Researcher: How does a nanobody grip a surface crowded with charged side chains, which water already solvates well? That is the problem on this DUF2934 domain-containing protein from an unclassified Mesorhizobium.

The target sequence is: MSGSSRKYMSTDELERDAEFHRRAEAFAKEMVAKIWSRSGYESPKWIGKQNAARERARASEAEIASRADDCPRDQRWSFNNRAPRRQVAA

The starting nanobody is: QVQLQESGGGLVQAGGSLRLSCAASERSSVILTVGWFRQAPGREREFLAQIYIYSGSTYYAESVKDRTTISRDNAKNTVYLEMNNLNADDTGIYFCAASRSLGLGFYEDMNYWGQGTQVTVSS

Predicted starting complex, target first:
Amino acid sequence: MSGSSRKYMSTDELERDAEFHRRAEAFAKEMVAKIWSRSGYESPKWIGKQNAARERARASEAEIASRADDCPRDQRWSFNNRAPRRQVAA
Amino acid sequence: QVQLQESGGGLVQAGGSLRLSCAASERSSVILTVGWFRQAPGREREFLAQIYIYSGSTYYAESVKDRTTISRDNAKNTVYLEMNNLNADDTGIYFCAASRSLGLGFYEDMNYWGQGTQVTVSS
């Protein structure tokens, strides 16, 4: 997602974007560890992918956080009405 | 700085329920996720559940999802954990944790931890 468009995204869209990039970060972290354990090589490619994914996720997270300071709390929470669950771990 | 306080631990009968609370003593605009973990003696901390503070979206560990509910009370700045049908394997220290990220429910992603509350399930 482009950084400049985040201010126009809904909180749900920002959450999906952050989760996508956090999963990419976790996958890259696993690849770094796997390559290291097999060969002793610390892959700059996968470290770079891990860092880039983390930065993209953080941008969406920061946008959500900035809204919480200015926004009245929403009292109609999705978990009270059986909103679909999201899995965050493999 | 965020301070987390768990409450509701203690002795519970097998087949009973636990109801834990996690209150933040200071609100922070950077906290996006609150989760619950537990640790039995001699074992690693185990992820149980997490909730996204602003949307209310939830995630549960597969091993406990059928008997566990995480929820929040926005007015009280509090997150709750309910777990039913307890057995001896549920004995341990239960921790509330908070994160500045919307990422995975790994303990590595949590920035702040409560002191923990002991739950003991008797047979």

Modeller: All structures and outcomes here are a model's predictions, plausible but untested. Numbering runs sequentially along each chain, not by an antibody scheme. Initially, binder Y52 and S55 in CDR2 hydrogen-bond to the target's helical E19 and E15, respectively. Binder L32 and L102 meet target E61, while binder Y54 rests against target I64 and A68.

Researcher: What does L102→V in CDR3 do?

Modeller: It ranks better and becomes the parent, the design that further mutations build on. Valine keeps leucine's contacts with target E15, A18 and E61, including the backbone hydrogen bond to E61, and adds E19 as the pose shifts. The shorter, branched side chain probably sits more snugly against these helical residues.

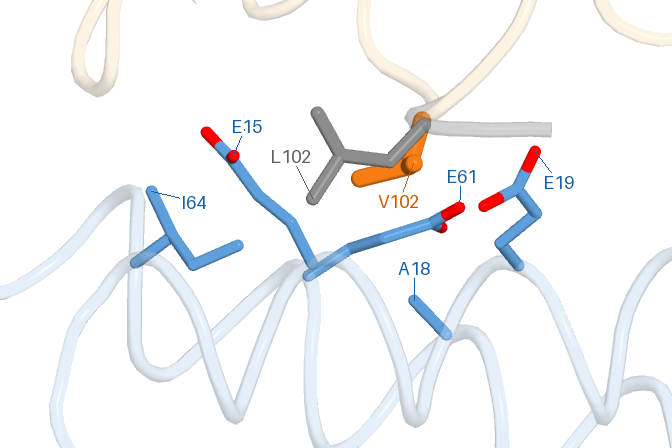
L102→V by target E15, A18, E19 and E61, with the old side chain gray, the new one orange and target residues blue. Dashes in these pictures mark polar contacts in a single prediction; the discussion ignores those that don't recur across predictions.

Researcher: And F106→Y, in the same loop?

Modeller: It ranks about the same, so the parent stays. Phenylalanine touches target A26, whereas tyrosine finds no lasting partner. Binder L104 gains contact with target R22, but binder Y52 loses its hydrogen bond to target E19, and these changes may cancel.

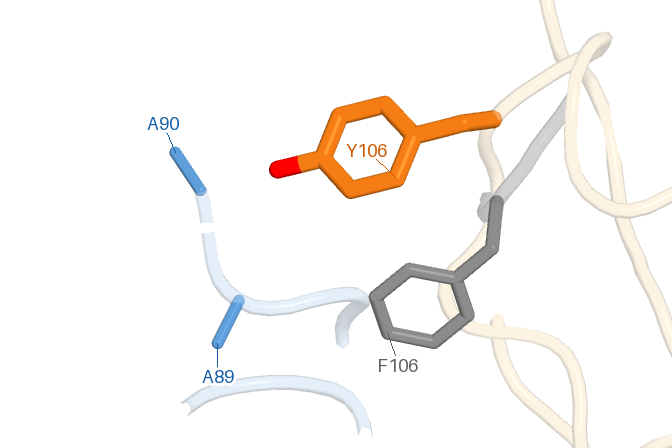
F106→Y, with target A89 and A90.

Researcher: What about Y54→R in CDR2?

Modeller: This variant is a far poorer predicted binder. Tyrosine lies against target I64, A68 and W77, and with arginine the model cannot place the nanobody reliably. Losing a ring from that nonpolar patch may be costly in this parent, though no dependable contacts remain to show it.

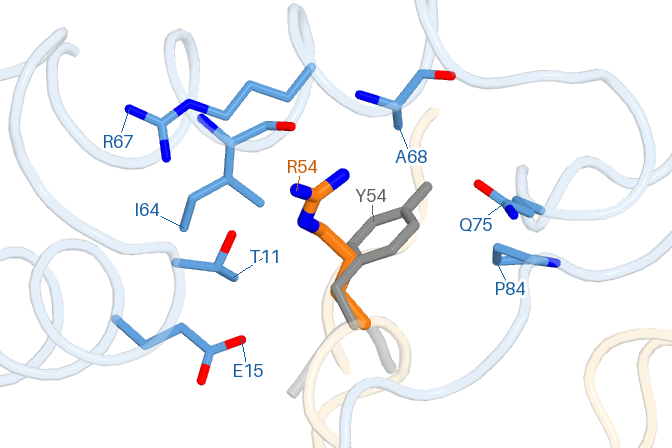
Y54→R on the parent's pose, near target I64, R67 and A68.

Researcher: How does F106→G fare?

Modeller: It ranks better and is carried forward. Glycine gives up the contact with target A26, but the pose shifts: binder S101 hydrogen-bonds to target R22, and binder L104 settles against target E19 and R22. Removing the ring may let CDR3 bend so that its other residues fit more closely.

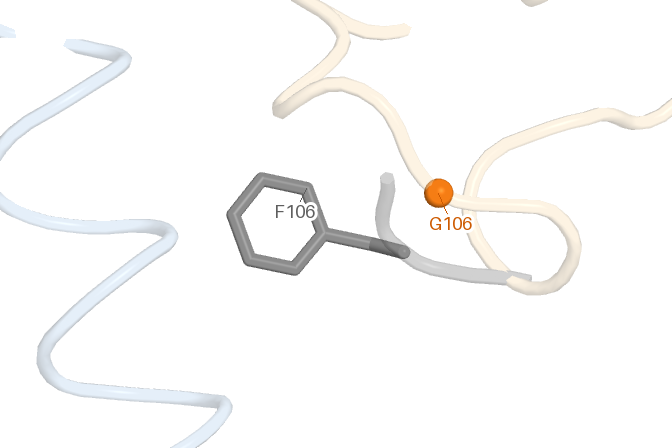
F106→G, with no target residue near enough to draw.

Researcher: What does Y54→R do in this new parent?

Modeller: Again it ranks far worse. The parent's tyrosine covers target I64 and A68, while the variant has no trustworthy pose. Glycine at binder position 106 is evidently not enough to accommodate this mutation.

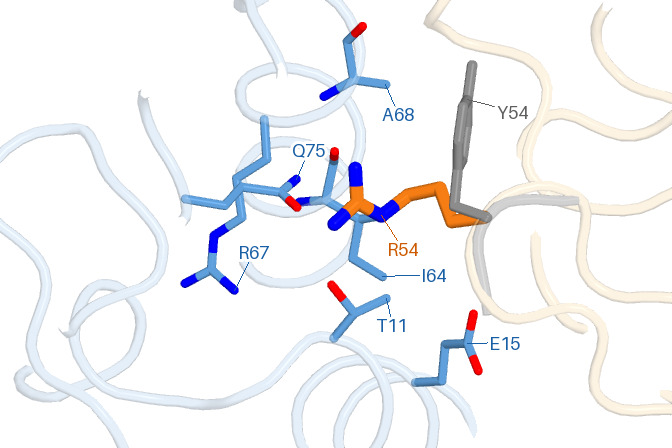
Y54→R on the parent's pose, with target T11, I64, R67 and A68.

Researcher: And L32→N in CDR1?

Modeller: By the model, it is much less likely to bind. Leucine leans on target E61, and asparagine leaves the placement uncertain. Glutamate has a hydrocarbon stem beneath its charge, which leucine probably covers better than a polar amide can.

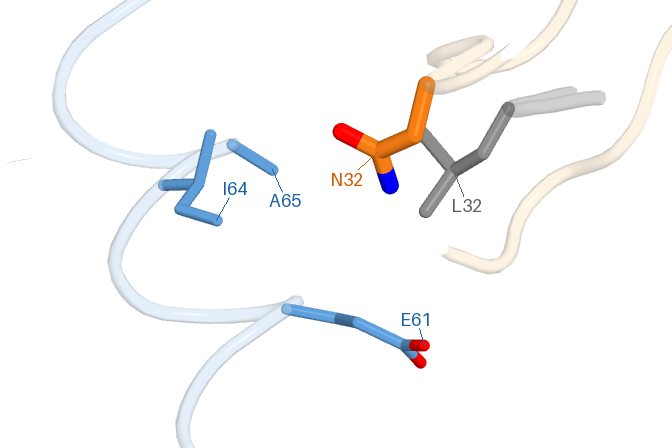
L32→N beside target E61, I64 and A65.

Researcher: Suppose S29→L and L32→G in CDR1 come together with Y52→L and S55→T in CDR2.

Modeller: That variant ranks far worse, with no convincing pose. In the parent, binder S29 has no stable contact, but L32 touches target E61, and binder Y52 and S55 hydrogen-bond to target E19 and E15. Several supports change at once, so no single mutation can be blamed.

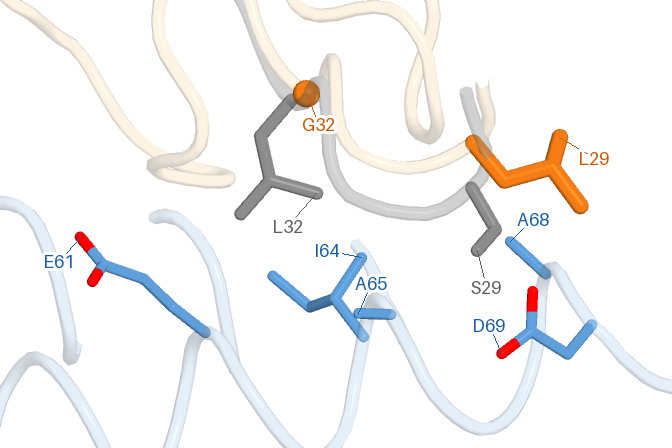
S29→L and L32→G on the parent's pose, near target E61, I64, A65 and D69.

Researcher: What happens with G103→R in CDR3?

Modeller: It is expected to be a much weaker binder. Glycine has no persistent target contact and the variant cannot be placed with confidence, so contacts do not explain this. The loop may need glycine's small size or flexibility.

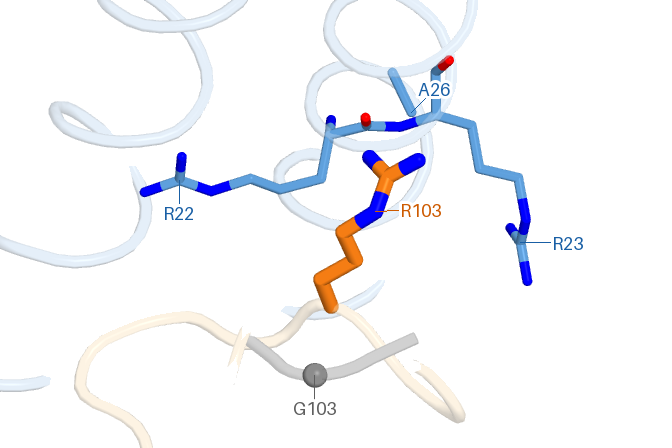
G103→R on the parent's pose, near target R22, R23 and A26.

Researcher: And its neighbour, L104→F?

Modeller: That ranks far worse. Leucine spans target E19, R22 and R23, while phenylalanine keeps only R23. In the shifted pose, binder Y59 hydrogen-bonds to target E19 and binder V102 rests against target E61, but binder S101 loses its bond to target R22. The flat ring seems a poor match for this stretch of helix.

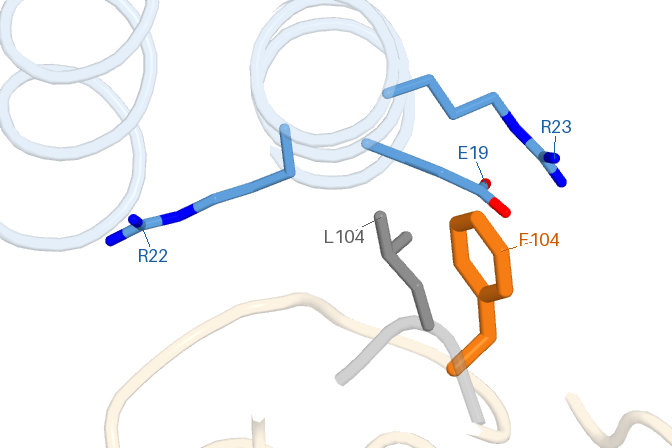
L104→F with target E19, R22 and R23.

Researcher: What comes of Y52→E in CDR2?

Modeller: It gives a far poorer predicted binder. Tyrosine lies across target E15 and E19 and hydrogen-bonds to E19, whereas glutamate yields no reliable pose. A negative charge beside those acidic residues is probably repelled.

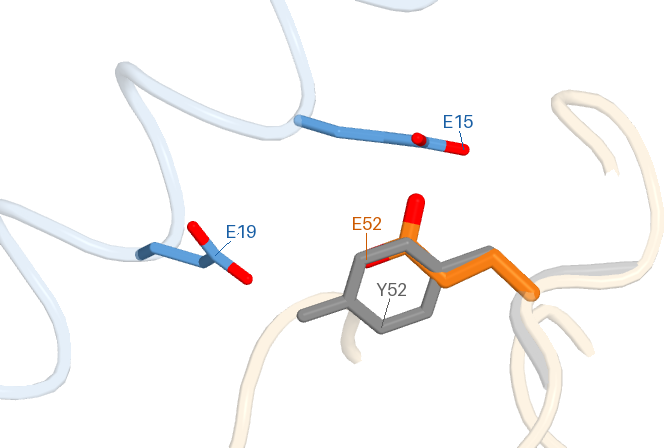
Y52→E on the parent's pose, beside target E15 and E19.

Researcher: How about L104→I?

Modeller: It ranks worse. Isoleucine only grazes target E19 and R23 and no longer reaches R22. As with phenylalanine, binder Y59 and V102 gain contacts while S101 loses its hydrogen bond. Leucine and isoleucine are the same size, so where the side chain branches appears to matter.

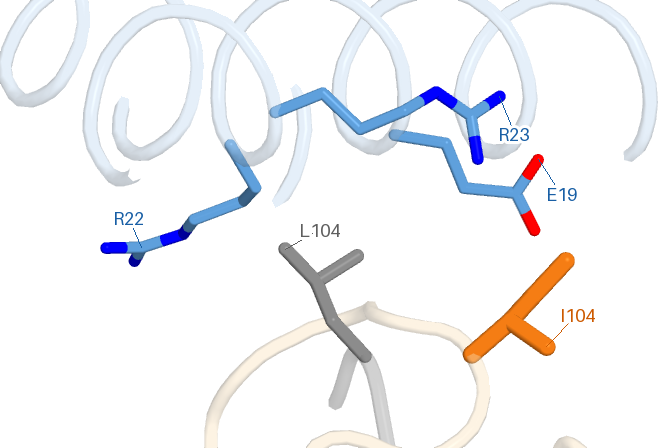
L104→I beside target E19, R22 and R23.

Researcher: And L104→R?

Modeller: The model expects a weaker binder. Arginine trades leucine's packing for a salt bridge to target E19, but also sits near the positive target R23. Binder S101 loses its bond to target R22, and binder V102 leaves target E15. Where opposite charges adjoin, attracting one can mean repelling the other.

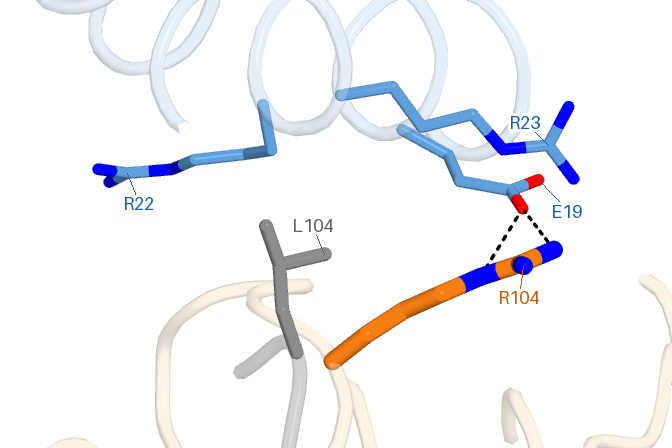
L104→R among target E19, R22 and R23.

Researcher: What does L104→Y give?

Modeller: It ranks far worse. Tyrosine touches target E19 and R23, hydrogen-bonding to R23 and the E19 backbone, but lacks leucine's contact with R22. As the pose moves, binder Y52 and S101 lose their bonds to target E19 and R22. The new hydrogen bonds apparently do not repay that disruption.

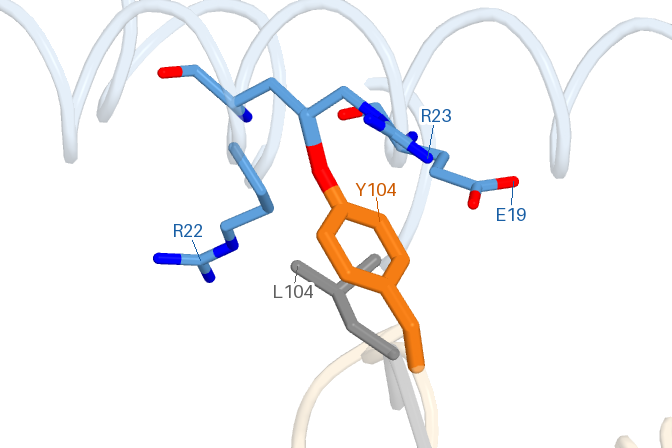
L104→Y with target E19, R22 and R23.

Researcher: How does Y52→H compare?

Modeller: Its ranking is essentially unchanged, and the parent keeps tyrosine. Histidine preserves the contacts with target E15 and E19 and the bond to E19, suggesting that a ring with a hydrogen-bond donor is what suits this spot. Elsewhere the shifted pose exchanges contacts: binder Y54, for instance, gains target T11 and E15 but loses A68, and binder S101 releases target R22.

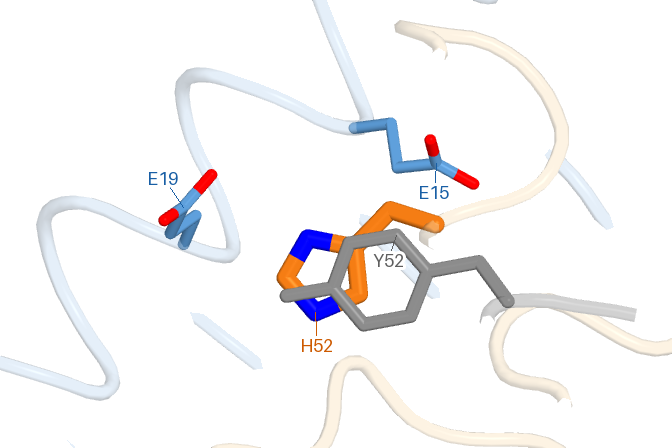
Y52→H beside target E15 and E19.

Researcher: What if V102→L restores the starting residue?

Modeller: The variant ranks far worse. Leucine retains target E15, A18 and the backbone bond to E61, but loses E19. Binder L104 also comes away from target E19 and R22, and binder S101 from R22. The longer side chain seems to unseat the surrounding loop.

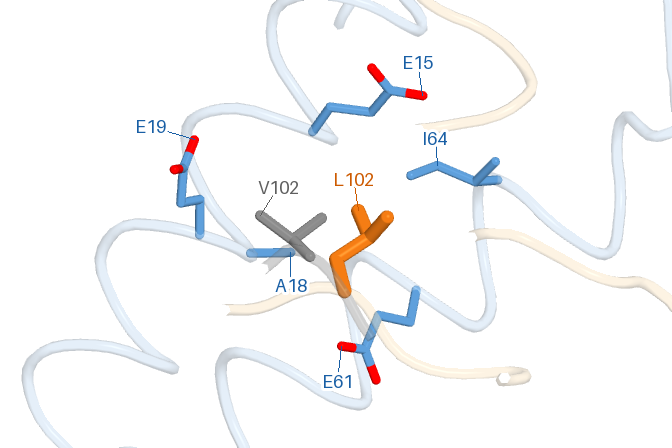
V102→L with target E15, A18, E19 and E61.

Researcher: And V102→F?

Modeller: Binding becomes far less likely, by the model. Valine nestles against target E15, A18 and E19, but phenylalanine produces no dependable pose. Its ring is probably too bulky for that space.

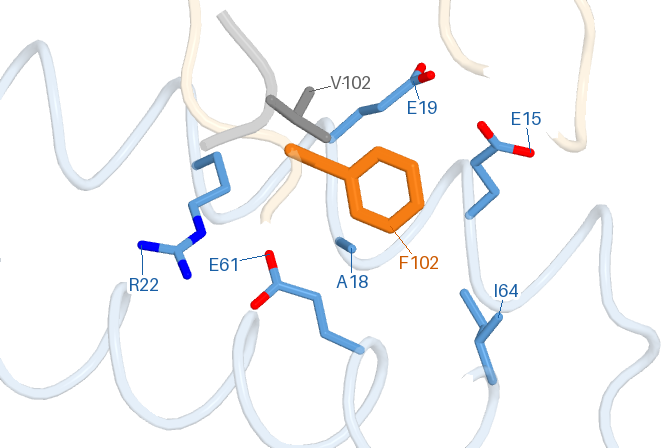
V102→F among target E15, A18, E19, R22 and E61.

Researcher: What about Y54→R combined with S101→T, M110→Y and N111→D in CDR3?

Modeller: This is a better predicted binder, and it becomes the parent. Where tyrosine touched target I64 and A68, arginine lies along T11 and I64 and hydrogen-bonds to the backbone of I64 and R67. Binder T101 replaces serine's hydrogen bond with packing against target R22 and E61. Binder positions 110 and 111 have no regular target contact before or after. The pose also shifts, bringing binder S57 and T58 into hydrogen bonds with the backbone of target R85.

Since Y54→R alone ranks far worse in earlier parents, its effect seems to depend on the accompanying mutations, and none can take individual credit.

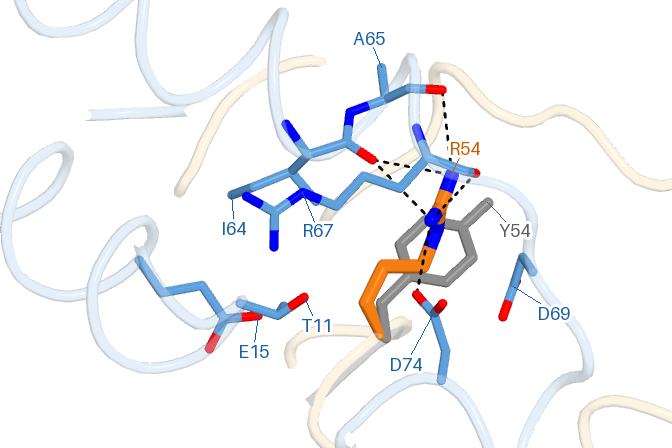
Y54→R in the new pose, with target T11, I64 and R67.

Researcher: From there, what does S57→G in CDR2 do?

Modeller: It ranks worse, so serine stays. Serine touches target R85 and hydrogen-bonds to its backbone, and glycine does neither. Binder T58 also loses its backbone pairing with target R85 and Q87, and binder Y59 leaves Q87. Glycine's flexibility may loosen this pairing with the target's strand.

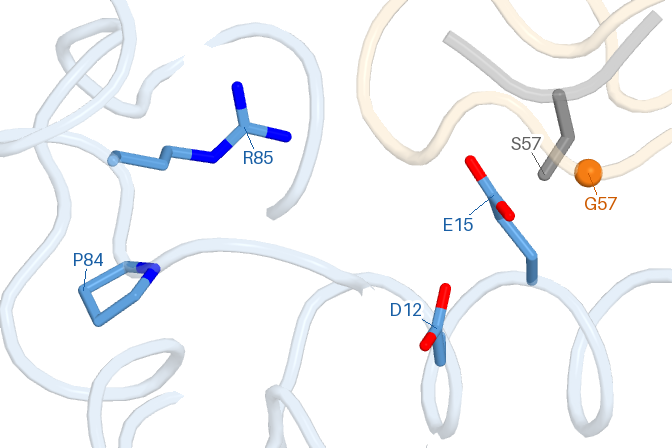
S57→G near target P84 and R85.

Researcher: And Y52→G, T58→K and Y59→R in CDR2, with V102→Y in CDR3?

Modeller: That is expected to be a much weaker binder. Binder G52 only brushes target E15, losing tyrosine's bond to E19, and binder K58 loses the backbone pairing. Binder R59 gives up target Q87, V88 and A89 and ends up near the like-charged target R23. Binder Y102 adds a hydrogen bond to target E15 and contact with I64, but loses E19. Detachment from the strand plausibly contributes, although the mutations cannot be separated.

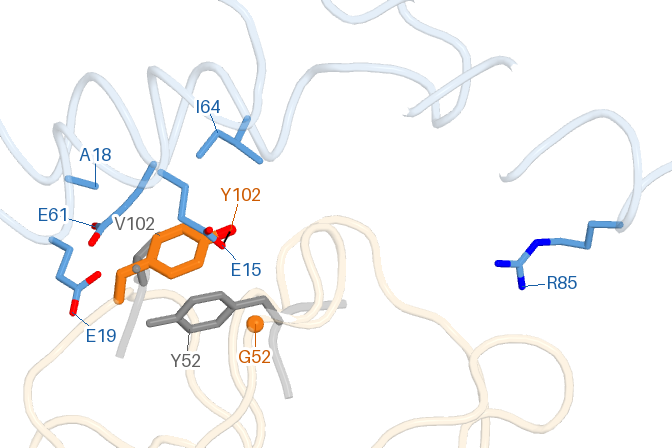
V102→Y and Y52→G with target E15, A18, E19, E61 and I64.

Researcher: Which design is best overall?

Modeller: The one carrying L102→V, F106→G, Y54→R, S101→T, M110→Y and N111→D. It ranks far better than the start, with moderate confidence in its predicted interface.

Its sequence is: QVQLQESGGGLVQAGGSLRLSCAASERSSVILTVGWFRQAPGREREFLAQIYIRSGSTYYAESVKDRTTISRDNAKNTVYLEMNNLNADDTGIYFCAASRTVGLGGYEDYDYWGQGTQVTVSS

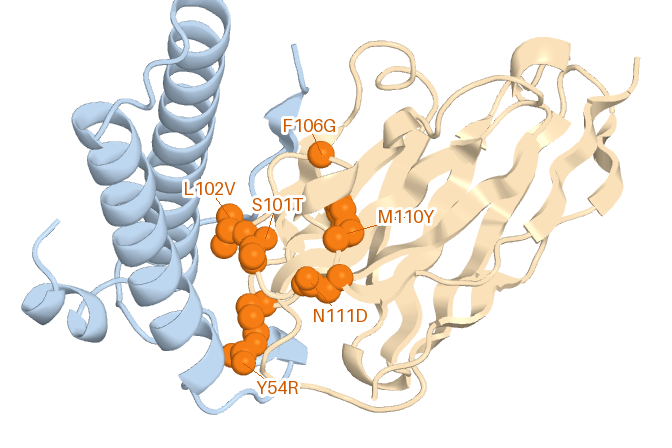
The whole final complex, with the target pale blue, the binder pale orange and side chains that differ from the start as orange spheres.

Researcher: So what does this target want from a binder?

Modeller: The predictions favor well-fitted nonpolar side chains against its charged helices: valine at binder position 102 against target E15, A18, E19 and E61, leucine at 104 across target E19, R22 and R23, and leucine at 32 over target E61, I64 and A65. Glycine is preferred at binder positions 103 and 106, perhaps to let CDR3 settle.

In CDR2, they favor a hydrogen-bonding ring at 52, either tyrosine or histidine, facing target E15 and E19. Serine at binder position 57 appears to support a backbone pairing in which binder T58 and Y60 run alongside target R85 to A89. Arginine at binder position 54 reaches the target's backbone, but is favored only in the variant that also has T101, Y110 and D111.

They argue against larger residues at binder position 102, a ring, charge or different branching at 104, an acid at 52, asparagine at 32, arginine at 103 and glycine at 57. On this surface, a new salt bridge or hydrogen bond is not predicted to help when it costs the fit of the residues around it.